User: How can a small protein grip an exposed, glycine-rich strand flanked by both greasy and charged side chains? The target is a Regulator of ribonuclease activity B domain-containing protein from Pseudomonadota, and the design is a 65-residue minibinder.

Target: MISFNLKADEIKSDSDFPDDENGRVLLQMKERGDDLSKPRKIDFVVIFLNHSSAELFASHFKKLGYEVIINNSKTIDTHPWDVIIQKNMIPTHRDITVFEDELGEYAATMSGRTDGWGGFVQQK

Starting binder: QNEYEGDYVLYLDEKPIELLTKEDLAELDKIGGELMSNAKSKEEYGAANAAIKKLVRKRAEEKLQ

A model of the two together, with the target as the first chain:
């Protein structure tokens, strides 16, 4: 169901900050003074069981032009290999969620999954 | 323009973020900003990211006790 007539200011919690994990994080960022209209580098984290899967995943995104960082973080015993995909973007709920879904779909073919995202706060 | 300065917000889905207070998040974001902004290489950046993840997980774990 898509609404064509909603104003962003009037549907703040429903359109810009949906009641899901990403929406709650974005709302907290805004409430703490982050200017979410400013582009910034967002670090998307994807985690893998083994190094070879992390390398294949990373190679794919490097070929697409992304900066990619691989780290043996060991923060999760079952998936100790992190791949960080860096994307310059305006961090809207839609664009964050769409890219996470794309990362997750590809990662799933290699027994990987997303593990969140981060970025530096941008102040006015 | 220094895009690597200030607080660093890191969302993790292996621990519920709602377990952390606003004060916890502010402290973790400031620590994260210091760690990430001091990284001088890709290796250090990845290690800094992992360190923040461990700190966030540790704080969330303390709330479950």
């Amino acid at each position: 169901m898509i609404s064509f007539n909603l104003k962003a200011d009037e549907i703040k919690s429903d359109s810009d900050f949906p009641d899901d994990e990403n929406g709650r994080v974005l709302l907290q960022m805004k409430e703490r003074g982050d200017d979410l209209s400013k582009p910034r580098k967002i670090d998307f984290v994807v985690i893998f069981l083994n190094h070879s899967s992390a390398e294949l995943f990373a190679s794919h995104f490097k070929k697409l032009g992304y900066e990619v960082i691989i780290n043996n973080s060991k923060t999760i015993d079952t998936h100790p290999w992190d791949v960080i995909i860096q994307k310059n973007m305006i961090p809207t709920h839609r664009d964050i969620t769409v890219f996470e879904d794309e990362l997750g779909e590809y990662a799933a073919t290699m027994s990987g999954r997303t593990d969140g995202w981060g970025g530096f706060v941008q102040q006015k | 323009q220094n895009e690597y300065e200030g607080d660093y917000v890191l969302y993790l889905d292996e621990k519920p973020i709602e377990l952390l207070t606003k004060e916890d998040l502010a402290e973790l974001d400031k620590i994260g900003g210091e760690l990430m902004s001091n990284a001088k290489s890709k290796e250090e950046y990845g290690a800094a990211n992992a360190a923040i993840k461990k700190l966030v997980r540790k704080r969330a774990e303390e709330k479950l006790q």

Advisor: The binder pairs a strand with that exposed backbone and rests two helices nearby. All structures and binding effects here are computed estimates awaiting experimental confirmation.

User: G6F would impair recognition of the target. True?

Advisor: Not true; predicted recognition improves, making this the running best. Like the glycine, Phe6 in the binder's loop only grazes target Phe120. Binder Ile17 gains contact with target Val25 while other contacts disappear, so the cause is unclear.

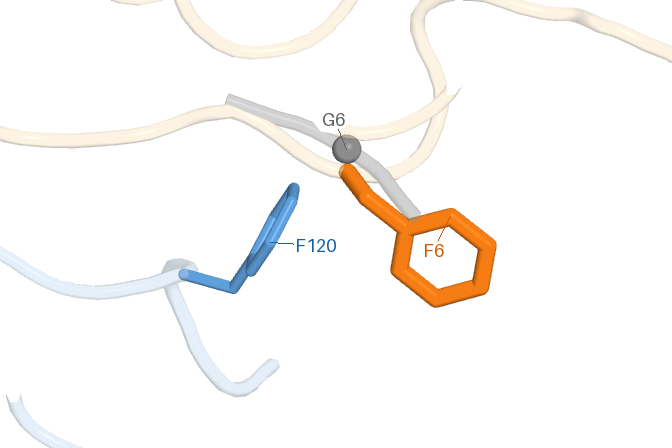
G6F beside target Phe120, with the old residue gray, the new orange and target residues blue. Throughout, dashed lines are the polar contacts of just the one model drawn; the text goes by what most predictions agree on, which may be fewer bonds.

User: Say whether E14N/G46N raises binding.

Advisor: It doesn't; predicted binding falls sharply, and no reliable pose emerges. Binder Gly46 lies near target Ile69, Asn71 and Ile84, where asparagine may not fit, though E14N could also contribute.

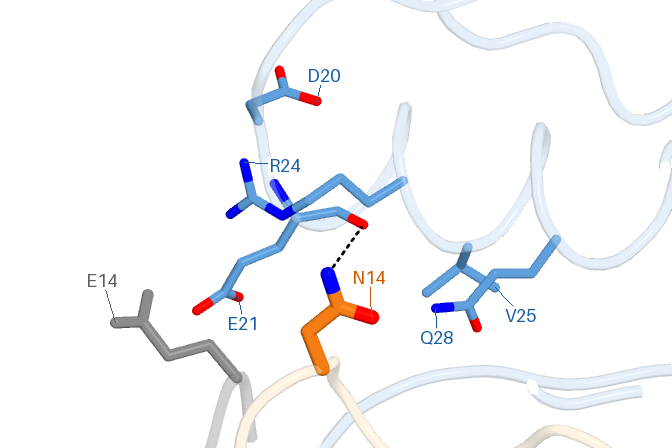
E14N with target Glu21, Arg24 and Val25.

User: Is Y4K/D7I/M36I deleterious to binding?

Advisor: Yes, severely, in the prediction. The binder's strand slips: Ile7 bonds to the backbone of target Gly119 instead of Val121, and binder Tyr8 loses its hydrogen bond to target Asp43.

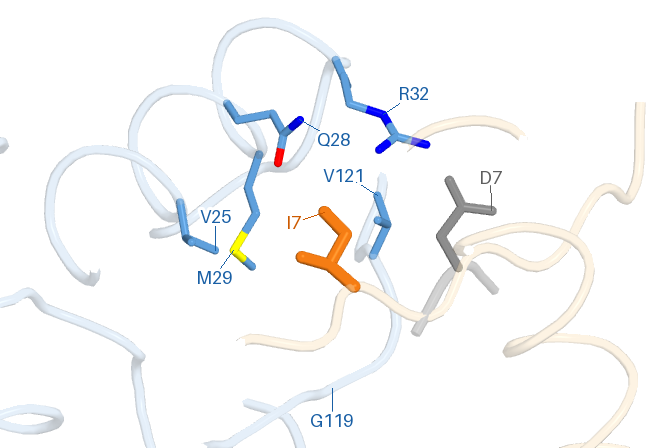
D7I near target Met29, Gly119 and Val121, with the old binder overlaid on the new pose.

User: Does D7I/A50S do anything to binding at all?

Advisor: Yes, it greatly weakens modelled binding. Binder Ser50 gains a hydrogen bond to target Asn71, but position 7 loses its backbone bond to target Val121, and Tyr8 again releases target Asp43. Suspicion falls on the recurring D7I.

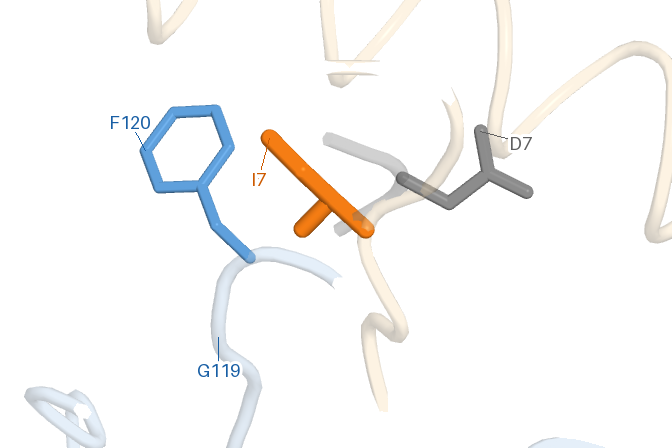
D7I near target Gly119 and Phe120, with the old binder overlaid on the new pose.

User: L12S would impair recognition. True?

Advisor: Not true; predicted recognition stays steady. Serine hydrogen-bonds to target Asp115, which leucine only brushes, while binder Arg57 loses contact with target Ile76. The mutation is not kept.

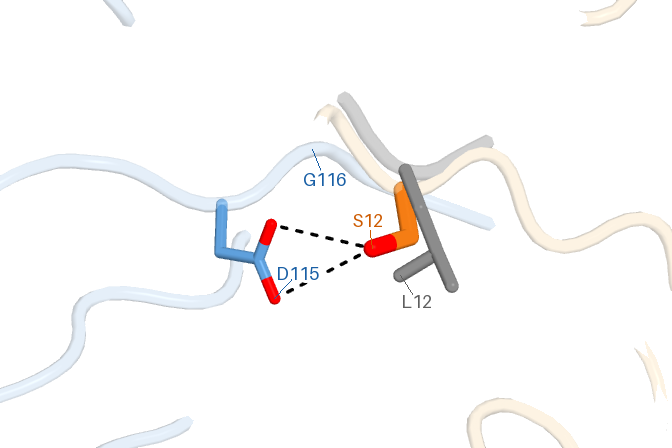
L12S beside target Asp115 and Gly116.

User: Does D7Y/E14H/D29W raise binding?

Advisor: It doesn't; computed binding is flat. Binder Tyr7 takes over Tyr8's bond to target Asp43, perhaps compensating for its loss. Binder position 29 trades a salt bridge with target Arg32 for packing against Gln28. The running best still carries only G6F.

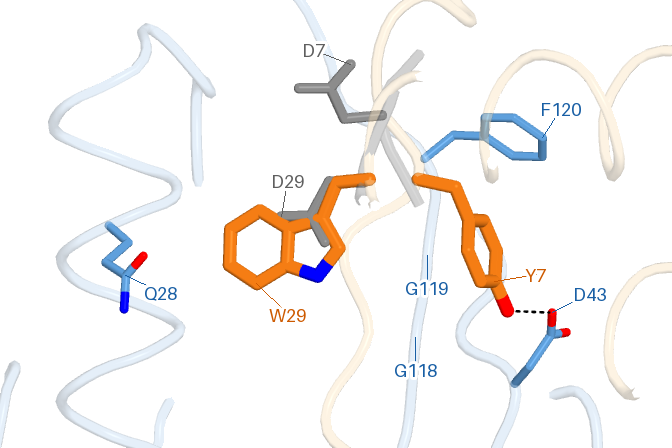
D7Y/D29W with target Gln28, Asp43 and Phe120, the old binder overlaid on the new pose.

User: Is Y11F deleterious?

Advisor: No, it is predicted to be neutral and is not adopted here. Removing the hydroxyl costs a hydrogen bond to target Glu21, apparently a dispensable one. The ring still meets target Val25, and the backbone still pairs with Trp117.

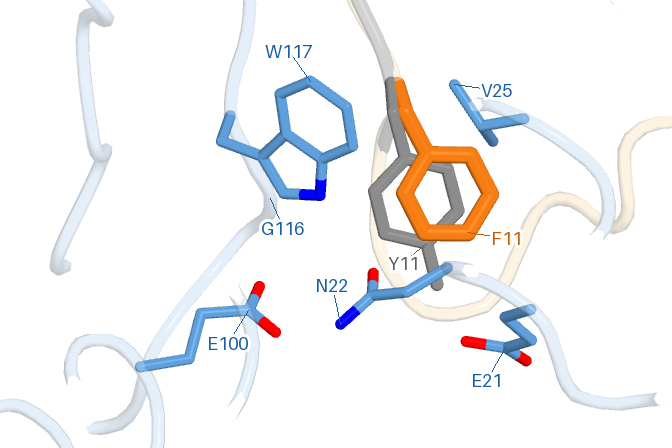
Y11F among target Glu21, Val25 and Trp117.

User: Does F6Y/E18D affect binding at all?

Advisor: Yes, it weakens predicted binding. Binder Asp18 gains a salt bridge to target Arg24, but the pose moves. Tyr6 takes target Asp43 from Tyr8, and binder Asp7 separates from target Val121. The added hydroxyl may encourage a competing strand alignment.

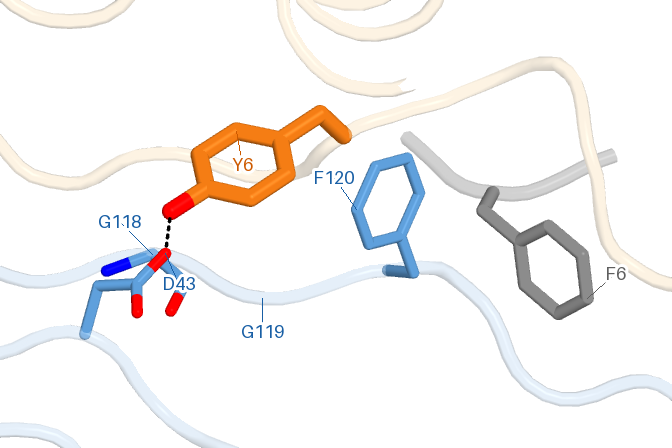
F6Y with target Asp43, Gly118 and Phe120, the old binder overlaid on the new pose.

User: V9Y/Y11P would impair recognition. True?

Advisor: True, modelled recognition suffers badly. These binder positions lose their backbone bonds to target Gly119 and Trp117, and the binder repositions. Proline lacks the amide hydrogen used in strand pairing, a plausible cause, although the bulkier Tyr9 may contribute.

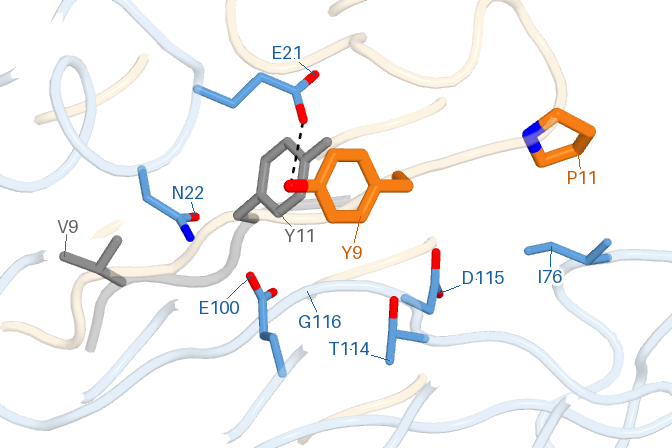
V9Y/Y11P with target Glu21, Ile76 and Asp115, the old binder overlaid on the new pose.

User: Say whether E43H/R57K raises binding.

Advisor: It doesn't; expected binding drops steeply, with no dependable placement of the binder. In the running best, Arg57 leans on target Ile76 and binder Glu43 has no stable partner, which hardly explains so large a loss.

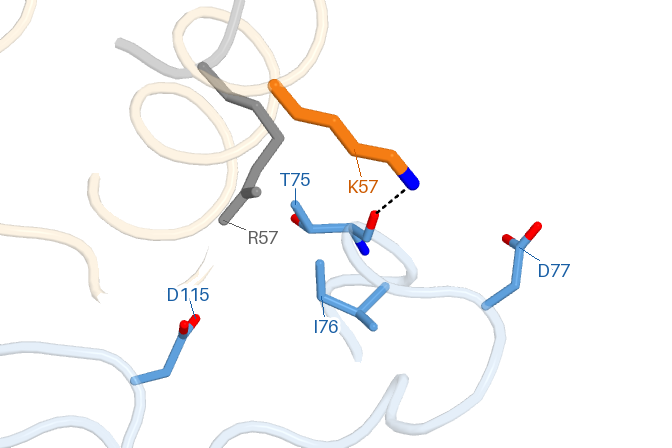
R57K near target Thr75, Ile76 and Asp115.

User: Is L12V/Y45K/A50L deleterious?

Advisor: Yes, strongly so in the prediction, which yields no trustworthy complex. Y45K removes a tyrosine that hydrogen-bonds to target Asp43 and lies against Ile69, while A50L may crowd target Ser73. The three effects cannot be separated.

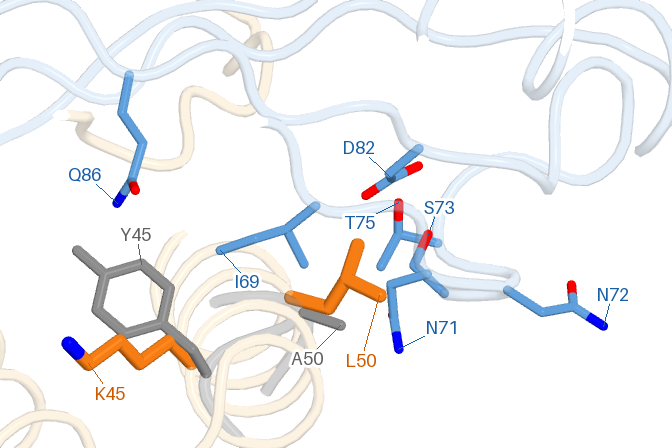
Y45K/A50L overlaid on the earlier pose, near target Ile69, Asn71 and Ser73.

User: Does F6S/L10F/Y11F do anything to binding?

Advisor: Yes, it strengthens predicted binding, and all three enter the running best. Where binder Leu10 makes only glancing contact, Phe10 covers target Val45, Gly116, Trp117 and Gly118. Glycines leave room for a flat ring against the backbone. With Y11F neutral alone and Ser6 lacking a steady partner, L10F is the likeliest contributor, though it is not tested separately.

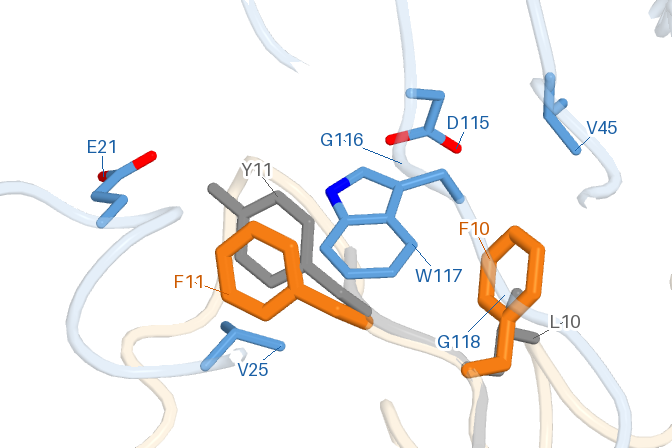
L10F/Y11F with target Val25, Val45, Gly116, Trp117 and Gly118.

User: E3D/K53E would impair recognition. True?

Advisor: True, and the computed loss is large. Binder Lys53 forms salt bridges with target Asp82 and Asp115; glutamate keeps a hydrogen bond to target Thr75 but faces both acids with a like charge. Repulsion probably dominates, since binder position 3 is peripheral.

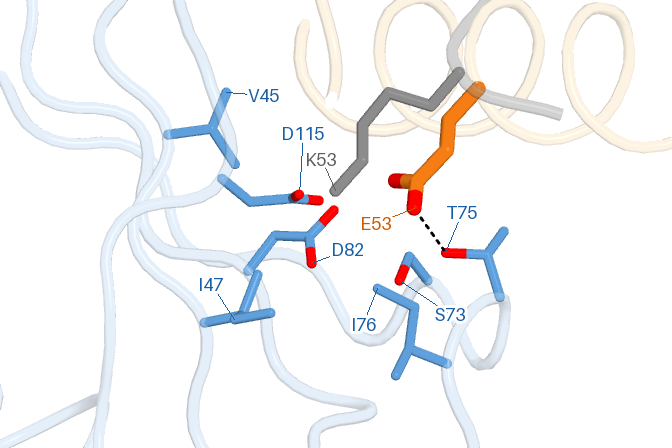
K53E among target Thr75, Asp82 and Asp115.

User: Say whether E14D/K42D raises binding.

Advisor: It does in the prediction, and both join the running best. The local contacts don't explain it: salt bridges to target Arg113 and Glu67 vanish, and binder Asp14 sits near target Asp115. The benefit may lie elsewhere, as binder Asp13 pairs with the backbone of target Asp115, and binder Phe11 settles against target Trp117.

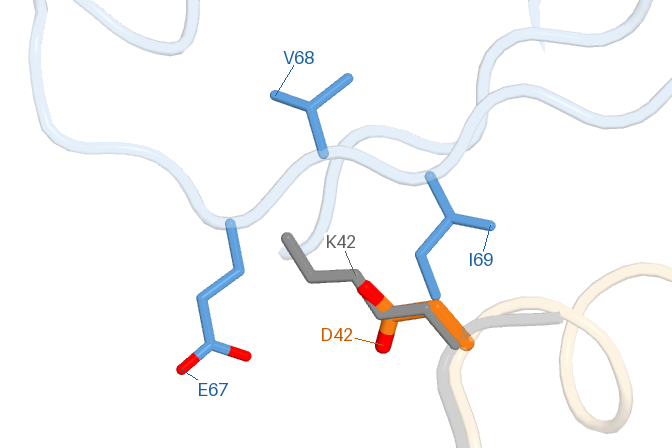
K42D beside target Glu67 and Ile69.

User: Is E5S/A50S deleterious?

Advisor: No, it is modelled as neutral and is left behind. Binder position 5 stays unengaged, while Ser50 keeps contact with target Ser73 and adds a hydrogen bond to Asn71. This tolerance further implicates D7I in the D7I/A50S trial.

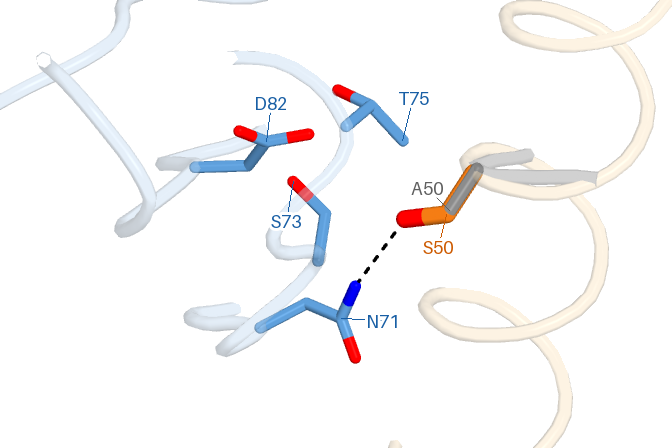
A50S near target Asn71 and Ser73.

User: Does S6Q/F11L/E18D change binding at all?

Advisor: Yes, predicted binding weakens, despite a new hydrogen bond from binder Gln6 to target Val121. Leu11 keeps the strand pairing but loses the ring's contact with target Met29, and the shorter Asp18 loses Glu18's salt bridge to target Arg24. Either loss could matter.

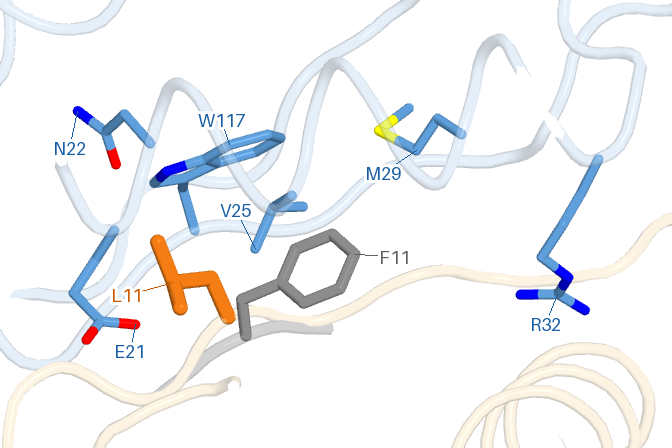
F11L among target Val25, Met29 and Trp117.

User: E3L/D42E would impair recognition. True?

Advisor: Not true; expected recognition holds steady, and neither is kept. Binder position 3 has no lasting contact, and either acid at 42 rests against target Ile69.

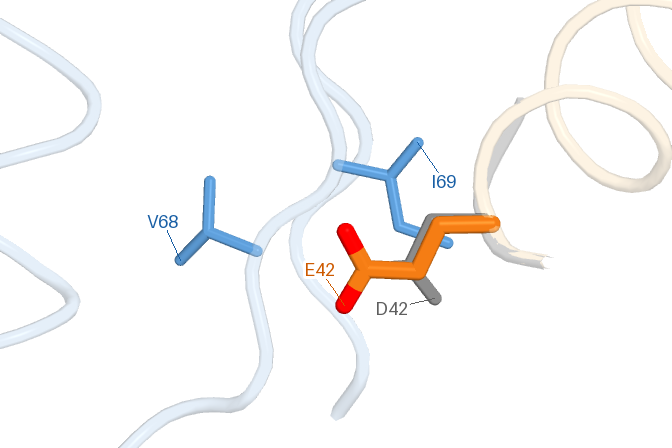
D42E beside target Val68 and Ile69.

User: Does K54Q raise binding?

Advisor: It doesn't; predicted binding is flat, so the running best stands. Glutamine loosens the lysine's contact with target Thr75, suggesting that neither this contact nor the charge is essential.

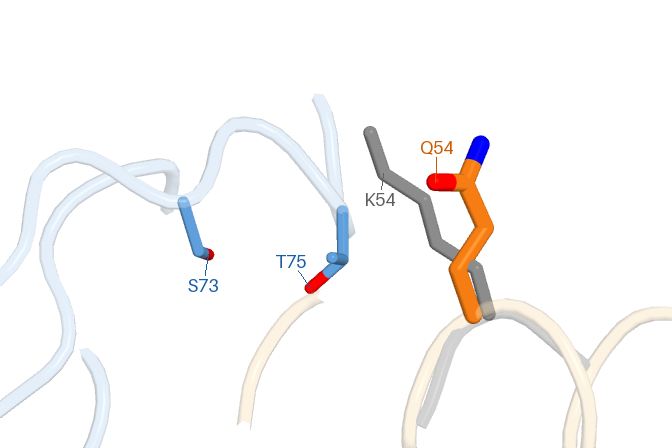
K54Q near target Ser73 and Thr75.

User: Which design is best overall?

Advisor: The one carrying G6S/L10F/Y11F/E14D/K42D, predicted to bind far better than the start: QNEYESDYVFFLDDKPIELLTKEDLAELDKIGGELMSNAKSDEEYGAANAAIKKLVRKRAEEKLQ

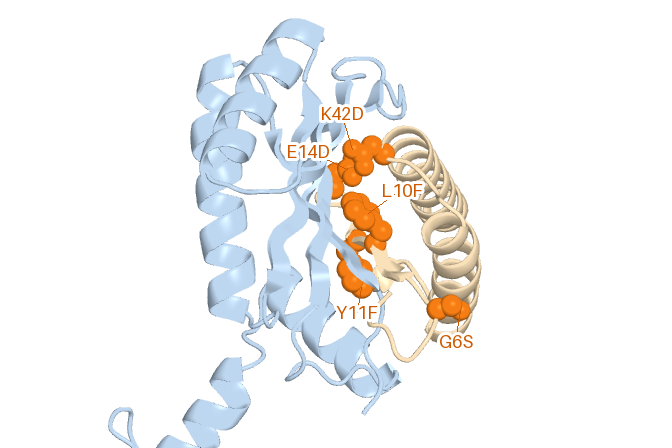
The final complex, with the target pale blue, the binder pale orange and the changed side chains as orange spheres.

User: What does this target want from a binder?

Advisor: The predictions favor a strand whose positions 7, 9, 11 and 13 pair with the backbone of target Val121, Gly119, Trp117 and Asp115. They favor aromatic rings at binder 10, over the target's glycines, and at 11, against target Val25 and Met29. Binder Tyr8 and Tyr45 offer hydrogen bonds to target Asp43, and a positive residue at binder 53 suits target Asp82 and Asp115.

The predictions disfavor isoleucine at binder 7, proline in the strand and an acid at 53. Keeping binder positions 46 and 50 small and retaining Arg57 also looks prudent, although all these warnings rest on combined mutations. An extra hydrogen bond at the margin appears to count for less than preserving the strand's alignment and packing.